An aspartate on a strand of a Rhodobacterales fibronectin-binding protein marks this site, where it meets an arginine from an antibody Fv. All structures here, and every gain, loss or tie in binding, are computed estimates rather than measurements.

Target: MTHPFPTRREVLGSLLAAAVFAGAAAAQSISGSYRAEGRNPDGSTYSGTVQINDNGGVVEMNWQVGAQAYAGTGTRNGDVVWVDWGDTYPVVYVRMPSGELHGTWSNGRALERLIP

Starting antibody: VH: QVQLQESGPGLVKPSETLSLTCTVSGYSSIVQVYENWIRQPFGKGLEWMGYILGSTFTEFNPSLKNRVTISRDTSKNQFSLKLSSVTAADTAVYYCAREDRREKKYYWGQGTTVTVSS VL: DIQMTQSPSSLSASVGDRVTITCRASQDVDGYLNWYQQKPGKAPKLLIYYADSLQSGVPSRFSGSGSGTDYTFTISSLQPEDIATYFCQQDYGTPYTFGGGTKLEIK

The predicted pose of the binder on its target:
């Protein structure tokens, strides 16, 4: 078992000045239940589930991976999701046209795919 | 620095709902924070009742047969327990506990005694 | 449910003695095992988390070890203030479960 609680990292944020465009894109919620498939920094794989609550771009995430549960909070700005889950480095996802979220964690050394 | 305090009625009639609140002072983060209810009948061991993780994710002890609800009021820094259809077997000291796995800090309230009696 | 079998159920020892308490899980808990101290009339206090990590502010005479299903809690030199009941607890999977406790007394 290796579950790190290492130190944190920053993420670039952007302010969209176009309220008209932000209204349409930002309104598309990612709330729901997802299956998670991921790869740890050491190359080993994992699977689990994730519940996402997206309230106007304020995001809460709850993971269940094996016997362990995790919680994180963050923001969604358009198709980009940034989540502080207690690690030094955030998990960052991009929403795909399929509705999947594809992301990285552990300073880019690990991967996670969320399938609705 | 973080302190937890249980509050609620100490006496509950059979078949009614036991309702307790835990007030958390001194800290408000919910990232990797497990807020638990644990009870201890007099002279017996500890029984985990459930937790809330983050704002809404909950898990409950199946032994309590869906009688348990745990909720959180983030504006008041509180989380609450409801246990429905109580009997004398639910008489116990009830503890709230906060596990902060990011900071590796574990806090327990002082406990509150709840007696179920007619 | 993961059963936690703790032994002994009670223990008498002298100040300065080395005290050992064991806890066996009914399945592998992967180091997700905690040790608590509970004094009469008080809430449990966490001493050891994740099998062998000492909680902040806890004296170094307390330690934990083990892996898989078998875990051990040790007090290297018993002090008078260590009179309490000690519990193991797994947080590997829900429902979280506690051992039956070890009541520790001073001779």
């Amino acid at each position: 078992m290796t579950h790190p609680f290492p130190t944190r990292r920053e993420v670039l944020g952007s302010l969209l000045a176009a309220a008209v465009f932000a209204g349409a894109a930002a309104a598309q919620s990612i709330s729901g239940s997802y299956r998670a498939e991921g790869r740890n920094p050491d190359g080993s794989t994992y699977s689990g589930t994730v519940q996402i609550n997206d309230n106007g771009g304020v995001v809460e995430m709850n993971w269940q991976v094996g016997a362990q549960a995790y919680a994180g909070t963050g923001t969604r700005n358009g198709d980009v999701v940034w989540v502080d889950w207690g690690d030094t480095y955030p998990v960052v996802y991009v929403r795909m046209p399929s509705g999947e979220l594809h992301g990285t964690w552990s300073n880019g050394r690990a991967l996670e795919r969320l399938i609705p | 620095q973080v302190q937890l305090q249980e509050s609620g009625p100490g006496l509950v009639k059979p078949s009614e709902t036991l309702s307790l609140t835990c007030t958390v002072s001194g800290y408000s983060s919910i990232v990797q924070v497990y807020e638990n209810w644990i009870r201890q009948p007099f002279g017996k061991g500890l029984e985990w009742m459930g937790y809330i993780l983050g704002s809404t994710f909950t898990e409950f002890n199946p032994s309590l047969k869906n009688r348990v609800t745990i909720s959180r009021d983030t504006s008041k820094n509180q989380f609450s327990l409801k246990l429905s259809s109580v009997t004398a077997a639910d008489t116990a000291v009830y503890y709230c506990a906060r596990e902060d796995r990011r900071e590796k800090k574990y806090y327990w309230g002082q406990g509150t005694t709840v007696t179920v009696s007619s | 449910d993961i059963q936690m079998t703790q032994s002994p159920s009670s223990l008498s020892a002298s100040v300065g003695d080395r005290v050992t308490i064991t806890c066996r899980a009914s399945q592998d808990v992967d180091g997700y095992l905690n040790w608590y101290q509970q004094k009469p009339g008080k809430a449990p206090k966490l001493l050891i988390y994740y099998a062998d990590s000492l909680q902040s502010g806890v004296p170094s005479r307390f330690s934990g070890s083990g892996s898989g299903t078998d875990y051990t809690f040790t007090i290297s030199s018993l002090q008078p203030e260590d009179i309490a009941t000690y519990f193991c607890q797994q947080d590997y999977g829900t429902p979280y479960t506690f051992g039956g406790g070890t009541k520790l007394e001073i001779k």

Numbering is sequential along each chain. At the outset, the heavy chain lies across target A69 to T73 and reaches D84, while the light chain meets target A67, Q68 and the N-terminus. This design serves as the current lead, against which candidates are compared.

## Heavy 104 and light 92

What happens with heavy K104V in CDR-H3 and light Y92L in CDR-L3? The pair is predicted to destabilize the complex. Light Y92 rests on target A67 and hydrogen-bonds through its backbone to Q68, while heavy K104 has no lasting contact. The candidate cannot be placed reliably, so the cause stays open.

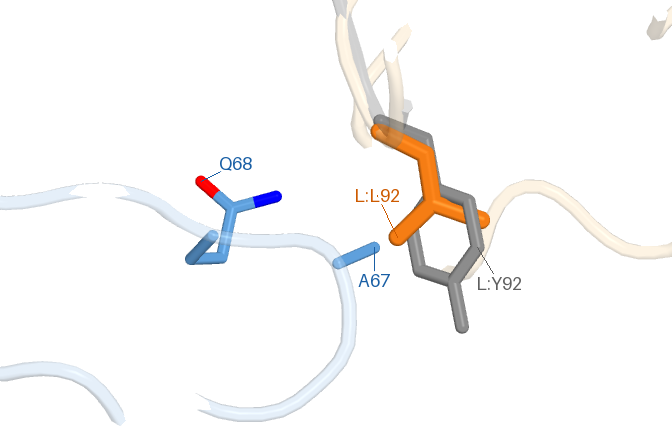
Light Y92L beside target A67 and Q68, with the old side chain gray, the new one orange and the target blue. In every panel, a dashed line is a polar contact in that particular model; the text counts only contacts that most of the models share.

## Heavy 54 and 57

Does CDR-H2 benefit from heavy G54S with F57W? Predicted binding is about unchanged. The serine hydrogen-bonds to target N62, and the larger ring adds Q64 to its contacts with N62 and A69. The pose shifts and further hydrogen bonds form, yet they bring no net gain.

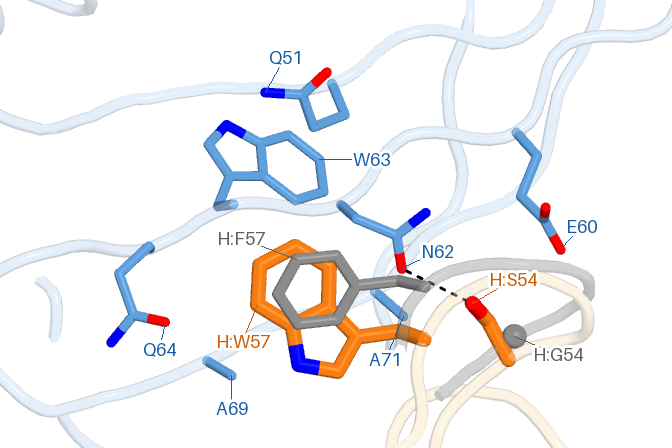
Heavy G54S and F57W near target N62, Q64 and A69.

## Heavy 53 and 102

How do two conservative mutations, heavy L53V and R102K, fare? This candidate is predicted to bind more weakly. Heavy L53 covers target A69 to A71, and heavy R102 forms a salt bridge with D84. Shorter side chains may not reach, but no dependable pose emerges to show it.

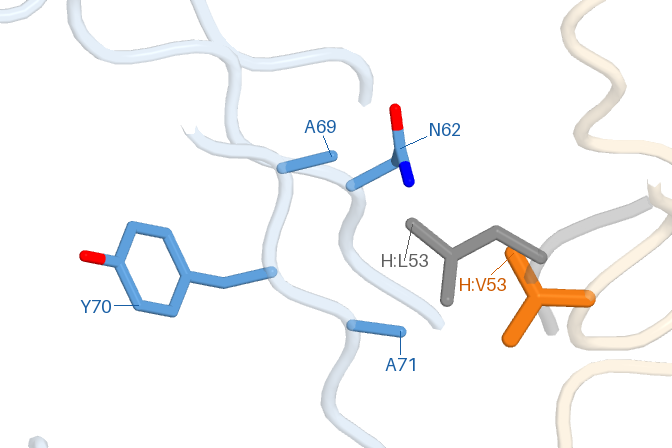
Heavy L53V beside target A69, Y70 and A71.

## Heavy 54

What if heavy G54L puts a leucine into CDR-H2? It is predicted to destabilize the complex. The glycine only grazes target A71, and the leucine's position is uncertain. Crowding in this version of the interface is one possibility.

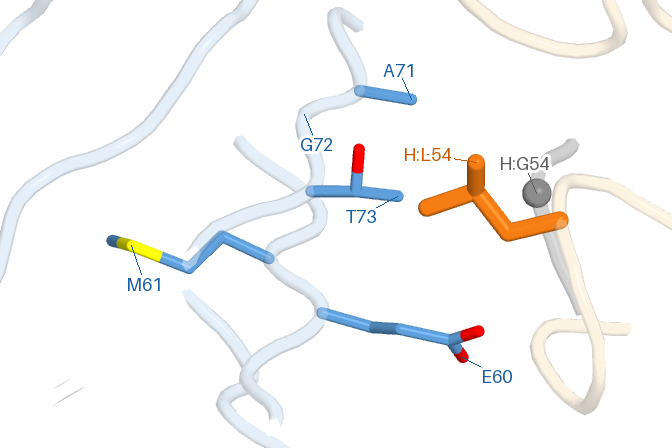
Heavy G54L near target E60, A71 and T73.

## Heavy 32

Can CDR-H1 spare one methylene through heavy Q32N? Weaker binding is predicted. The glutamine hydrogen-bonds to the backbone of target W85. Asparagine carries the same amide and perhaps falls short, though its pose is too uncertain to tell.

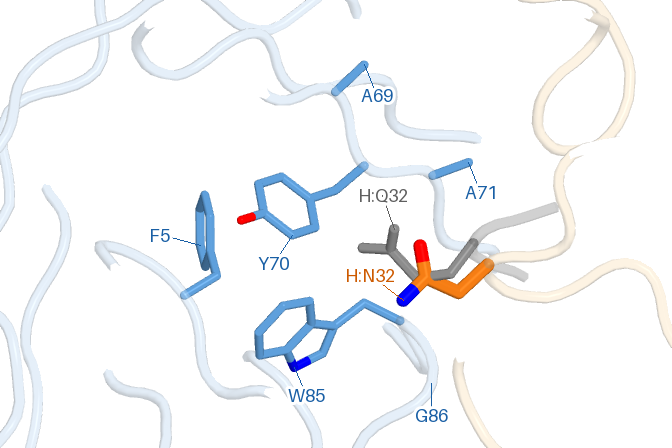
Heavy Q32N near target A71 and W85.

## Heavy 34 and 59

What follows from heavy Y34F in CDR-H1 with E59K in CDR-H2? They are predicted to stabilize the complex greatly, and the candidate becomes the current lead. Position 34 trades a hydrogen bond to the backbone of target A69 for packing against that residue; position 59 still just brushes Q64.

As the pose shifts, heavy Q32 moves its hydrogen bond from target W85 to the A71 backbone, the heavy L53 backbone bonds to N62, and heavy R101 releases Q68. Removing the hydroxyl may permit a better fit, but the charge reversal could matter too.

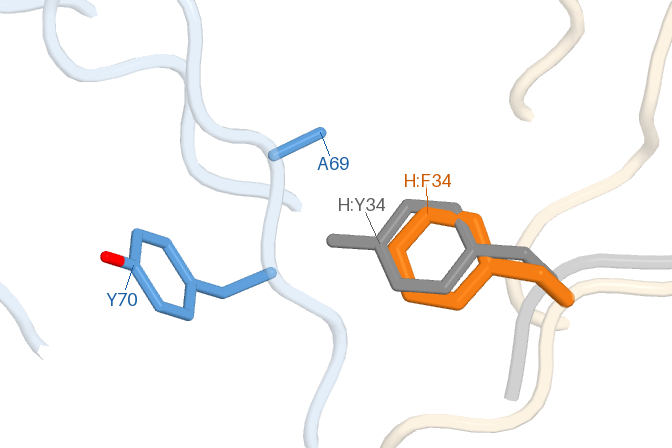
Heavy Y34F beside target A69 and Y70.

## Light 50

Is a larger ring, light Y50W, useful in CDR-L2? It is predicted to bind about as tightly, so the current lead stays. The tyrosine touches and hydrogen-bonds to target H3, whereas tryptophan holds no stable contact in the shifted pose. That interaction appears dispensable.

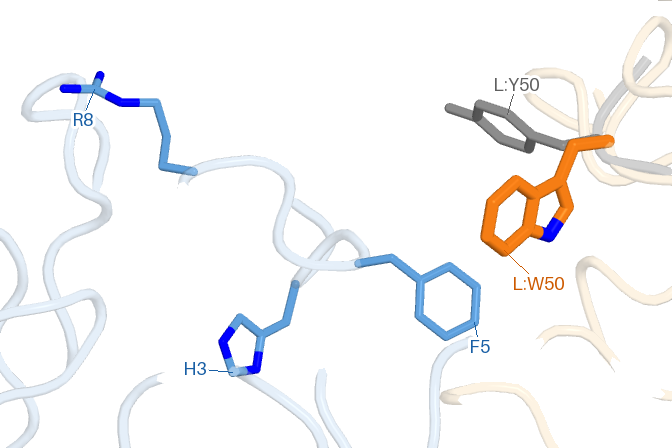
Light Y50W near target H3, F5 and R8.

## Heavy 102

What does heavy R102L do to CDR-H3? The mutation is predicted to destabilize the complex. Leucine touches target G86 and P6 but cannot pair with D84. The pose moves and contacts with target T73 and N62 go, although heavy Q32 regains W85. Nonpolar packing seems a poor substitute for the salt bridge.

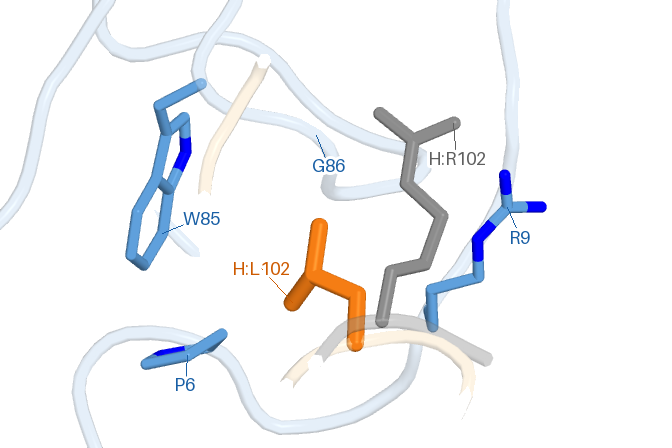
Heavy R102L near target P6, W85 and G86.

## Heavy 54 with F34 and K59

And heavy G54L, made on the current lead? This time the candidate is predicted to bind more tightly, and it is carried forward. Leucine spreads over target E60, A71, G72 and T73. The pose adjusts, bringing heavy T56 and F57 to target N53, while heavy I30 and L53 give up contacts. Since the same mutation lost earlier, F34 and K59 in the heavy chain presumably set up a geometry that accommodates it.

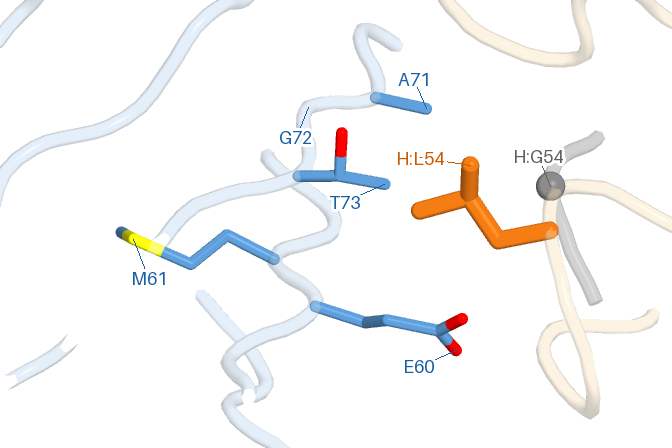
Heavy G54L near target E60, A71, G72 and T73.

## Heavy 34 and 102

How about two leucines, heavy F34L and R102L? Much weaker binding is predicted. Heavy L34 loses hold of target A69, heavy L102 keeps G86 without the D84 salt bridge, and heavy F57 sheds contacts. The drop exceeds that for R102L alone in an earlier background, suggesting that the ring at 34 also matters.

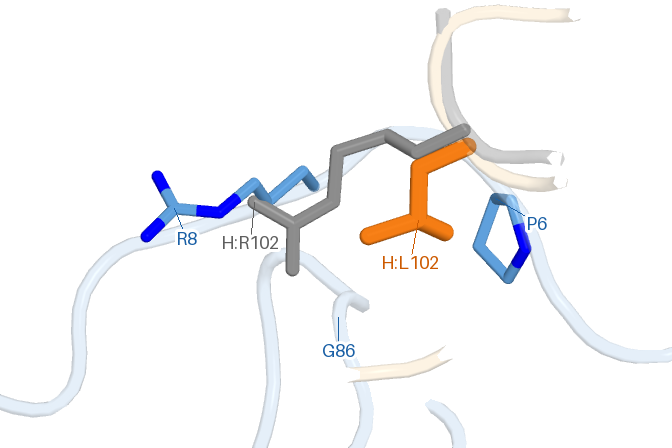
Heavy R102L near target P6, R8 and G86.

## Heavy 51 and light 93

What comes of enlarging two side chains with heavy Y51W and light G93D? Together they are predicted to destabilize the complex. Glancing contacts become packing, heavy W51 on target A69 and light D93 on A67, but heavy L54 loses G72. The added bulk may disturb the fit.

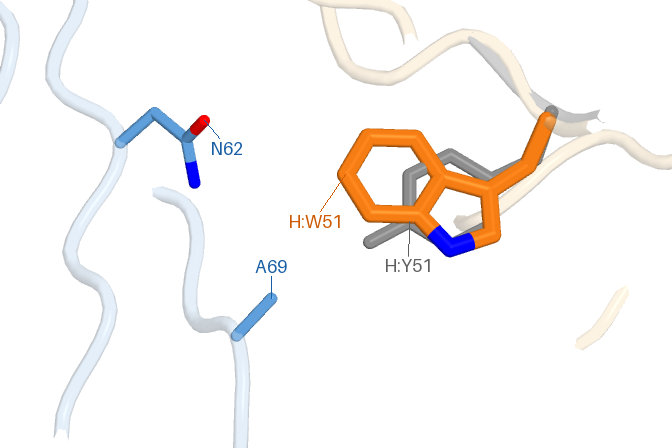
Heavy Y51W near target N62 and A69.

## Light 32 and 92

Where do light Y32R in CDR-L1 and Y92F in CDR-L3 lead? The candidate is predicted to bind more weakly. Arginine replaces ring packing on target Q68 with a hydrogen bond, and phenylalanine retains the tyrosine's contacts with A67 and Q68. These contacts do not explain the loss.

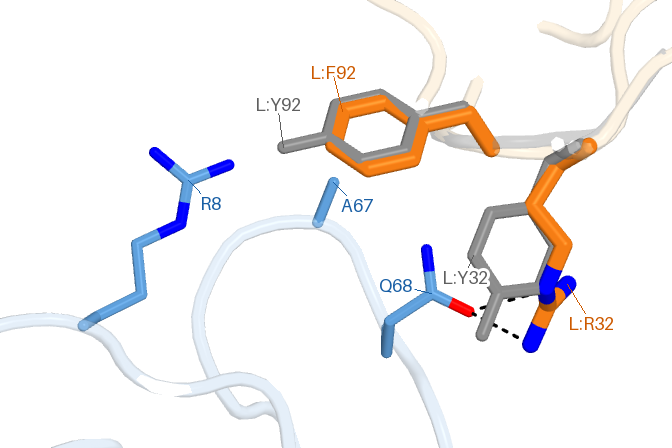
Light Y32R and Y92F near target R8, A67 and Q68.

## Light 93

Does a nonpolar side chain, light G93L, suit CDR-L3? Destabilization is predicted. Leucine presses on target A67, which glycine scarcely reaches. Both replacements tried here occur in weaker candidates, so the loop may need glycine's small size or backbone freedom.

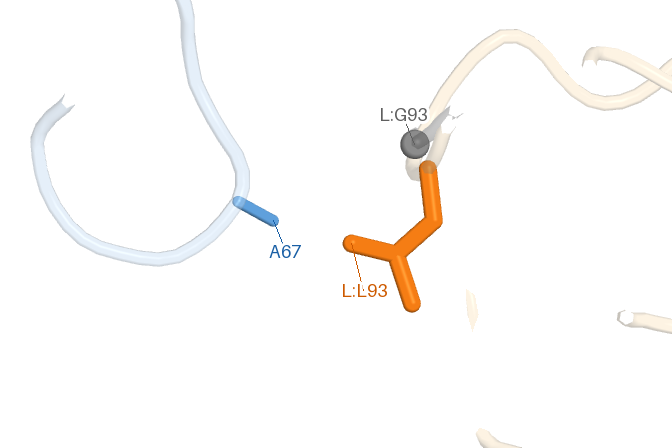
Light G93L beside target A67.

## Light 91

What is the effect of removing a charge with light D91N? It is predicted to stabilize the complex, giving a new current lead. Aspartate only skims target Q68, asparagine makes no lasting contact, and heavy F57 even loses some packing. Contacts offer no explanation; an unpaired charge near the interface may simply have been costly.

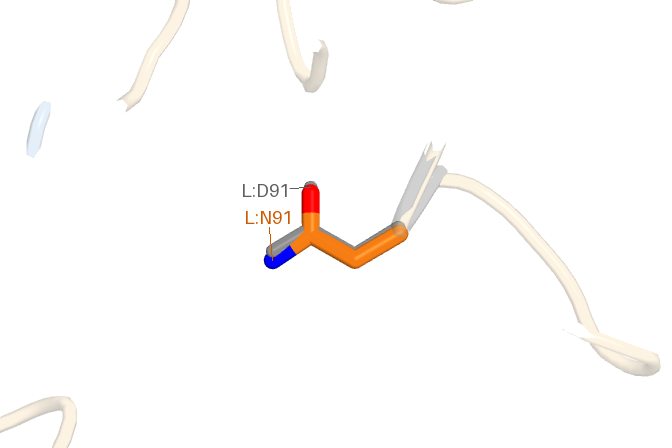
Light D91N, with no target residue close enough to draw.

## Heavy 30 and light 32

What about heavy I30L in CDR-H1 with light Y32Q? Tighter binding is predicted, and both mutations are kept. Heavy 30 goes from no steady contact to grazing target A71, and light Q32 hydrogen-bonds to Q68. Heavy Q32 gains a backbone-to-backbone bond with target A71, while heavy L54 leaves T73. Arginine at light 32 also bonded to Q68 in a weaker candidate, so that bond alone is no guarantee, and neither mutation can take sole credit.

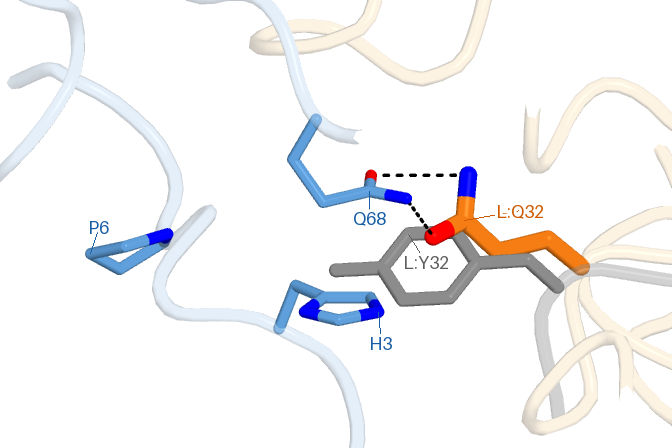
Light Y32Q near target H3, P6 and Q68.

## Heavy 101 and light 50

Do residues at the margins matter, as in heavy R101P with light Y50F? The pair is predicted to destabilize the complex severely. Heavy R101 hardly touches target Q68, and light Y50 by now has no steady contact. Yet the pose shifts, breaking the heavy R102 bridge to target D84 and the heavy Q32 backbone pairing with A71, despite extra CDR-H2 packing. Proline plausibly distorts the loop that positions its arginine neighbor.

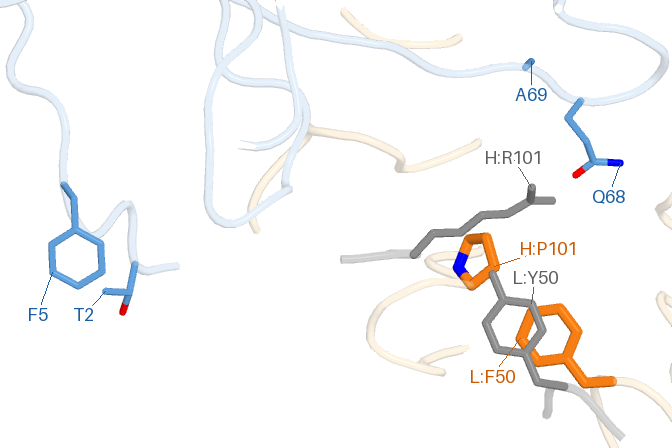
Heavy R101P and light Y50F near target F5, Q68 and A69.

## What the target asks of a binder

The best design carries heavy I30L, Y34F, G54L and E59K with light Y32Q and D91N. It is predicted to bind far more tightly than the start, with a confidently modelled interface.

Final antibody: VH: QVQLQESGPGLVKPSETLSLTCTVSGYSSLVQVFENWIRQPFGKGLEWMGYILLSTFTKFNPSLKNRVTISRDTSKNQFSLKLSSVTAADTAVYYCAREDRREKKYYWGQGTTVTVSS VL: DIQMTQSPSSLSASVGDRVTITCRASQDVDGQLNWYQQKPGKAPKLLIYYADSLQSGVPSRFSGSGSGTDYTFTISSLQPEDIATYFCQQNYGTPYTFGGGTKLEIK

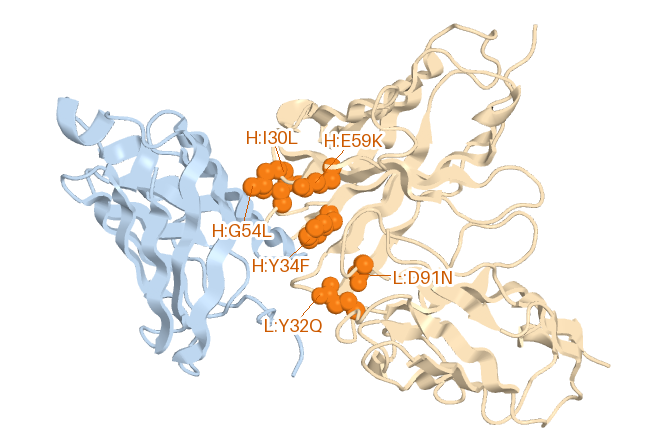
The final complex, with the target pale blue, the antibody pale orange and mutated side chains as orange spheres.

The predictions favor nonpolar cover for the target's small strand residues: heavy F34 on A69, heavy L53 and L54 on A71, and heavy V31 on T73, D84 and W85. Leucine at heavy 54 helps only in the background containing F34 and K59. Heavy F57 adds a ring against target Q51 and N62.

Around this patch they favor matched polar partners: heavy R102 for target D84, heavy Q32 for the A71 backbone, heavy S55 for E60, and light D30 for H3. Light Q32 and the light Y92 backbone hold target Q68, with that tyrosine's ring on A67, while light 91 does better as a neutral amide.

They argue against removing the arginine at heavy 102, shortening heavy Q32 or adding a side chain at light 93. Less certainly, since these mutations come in pairs, they also disfavor proline at heavy 101 and losing the ring at heavy 34.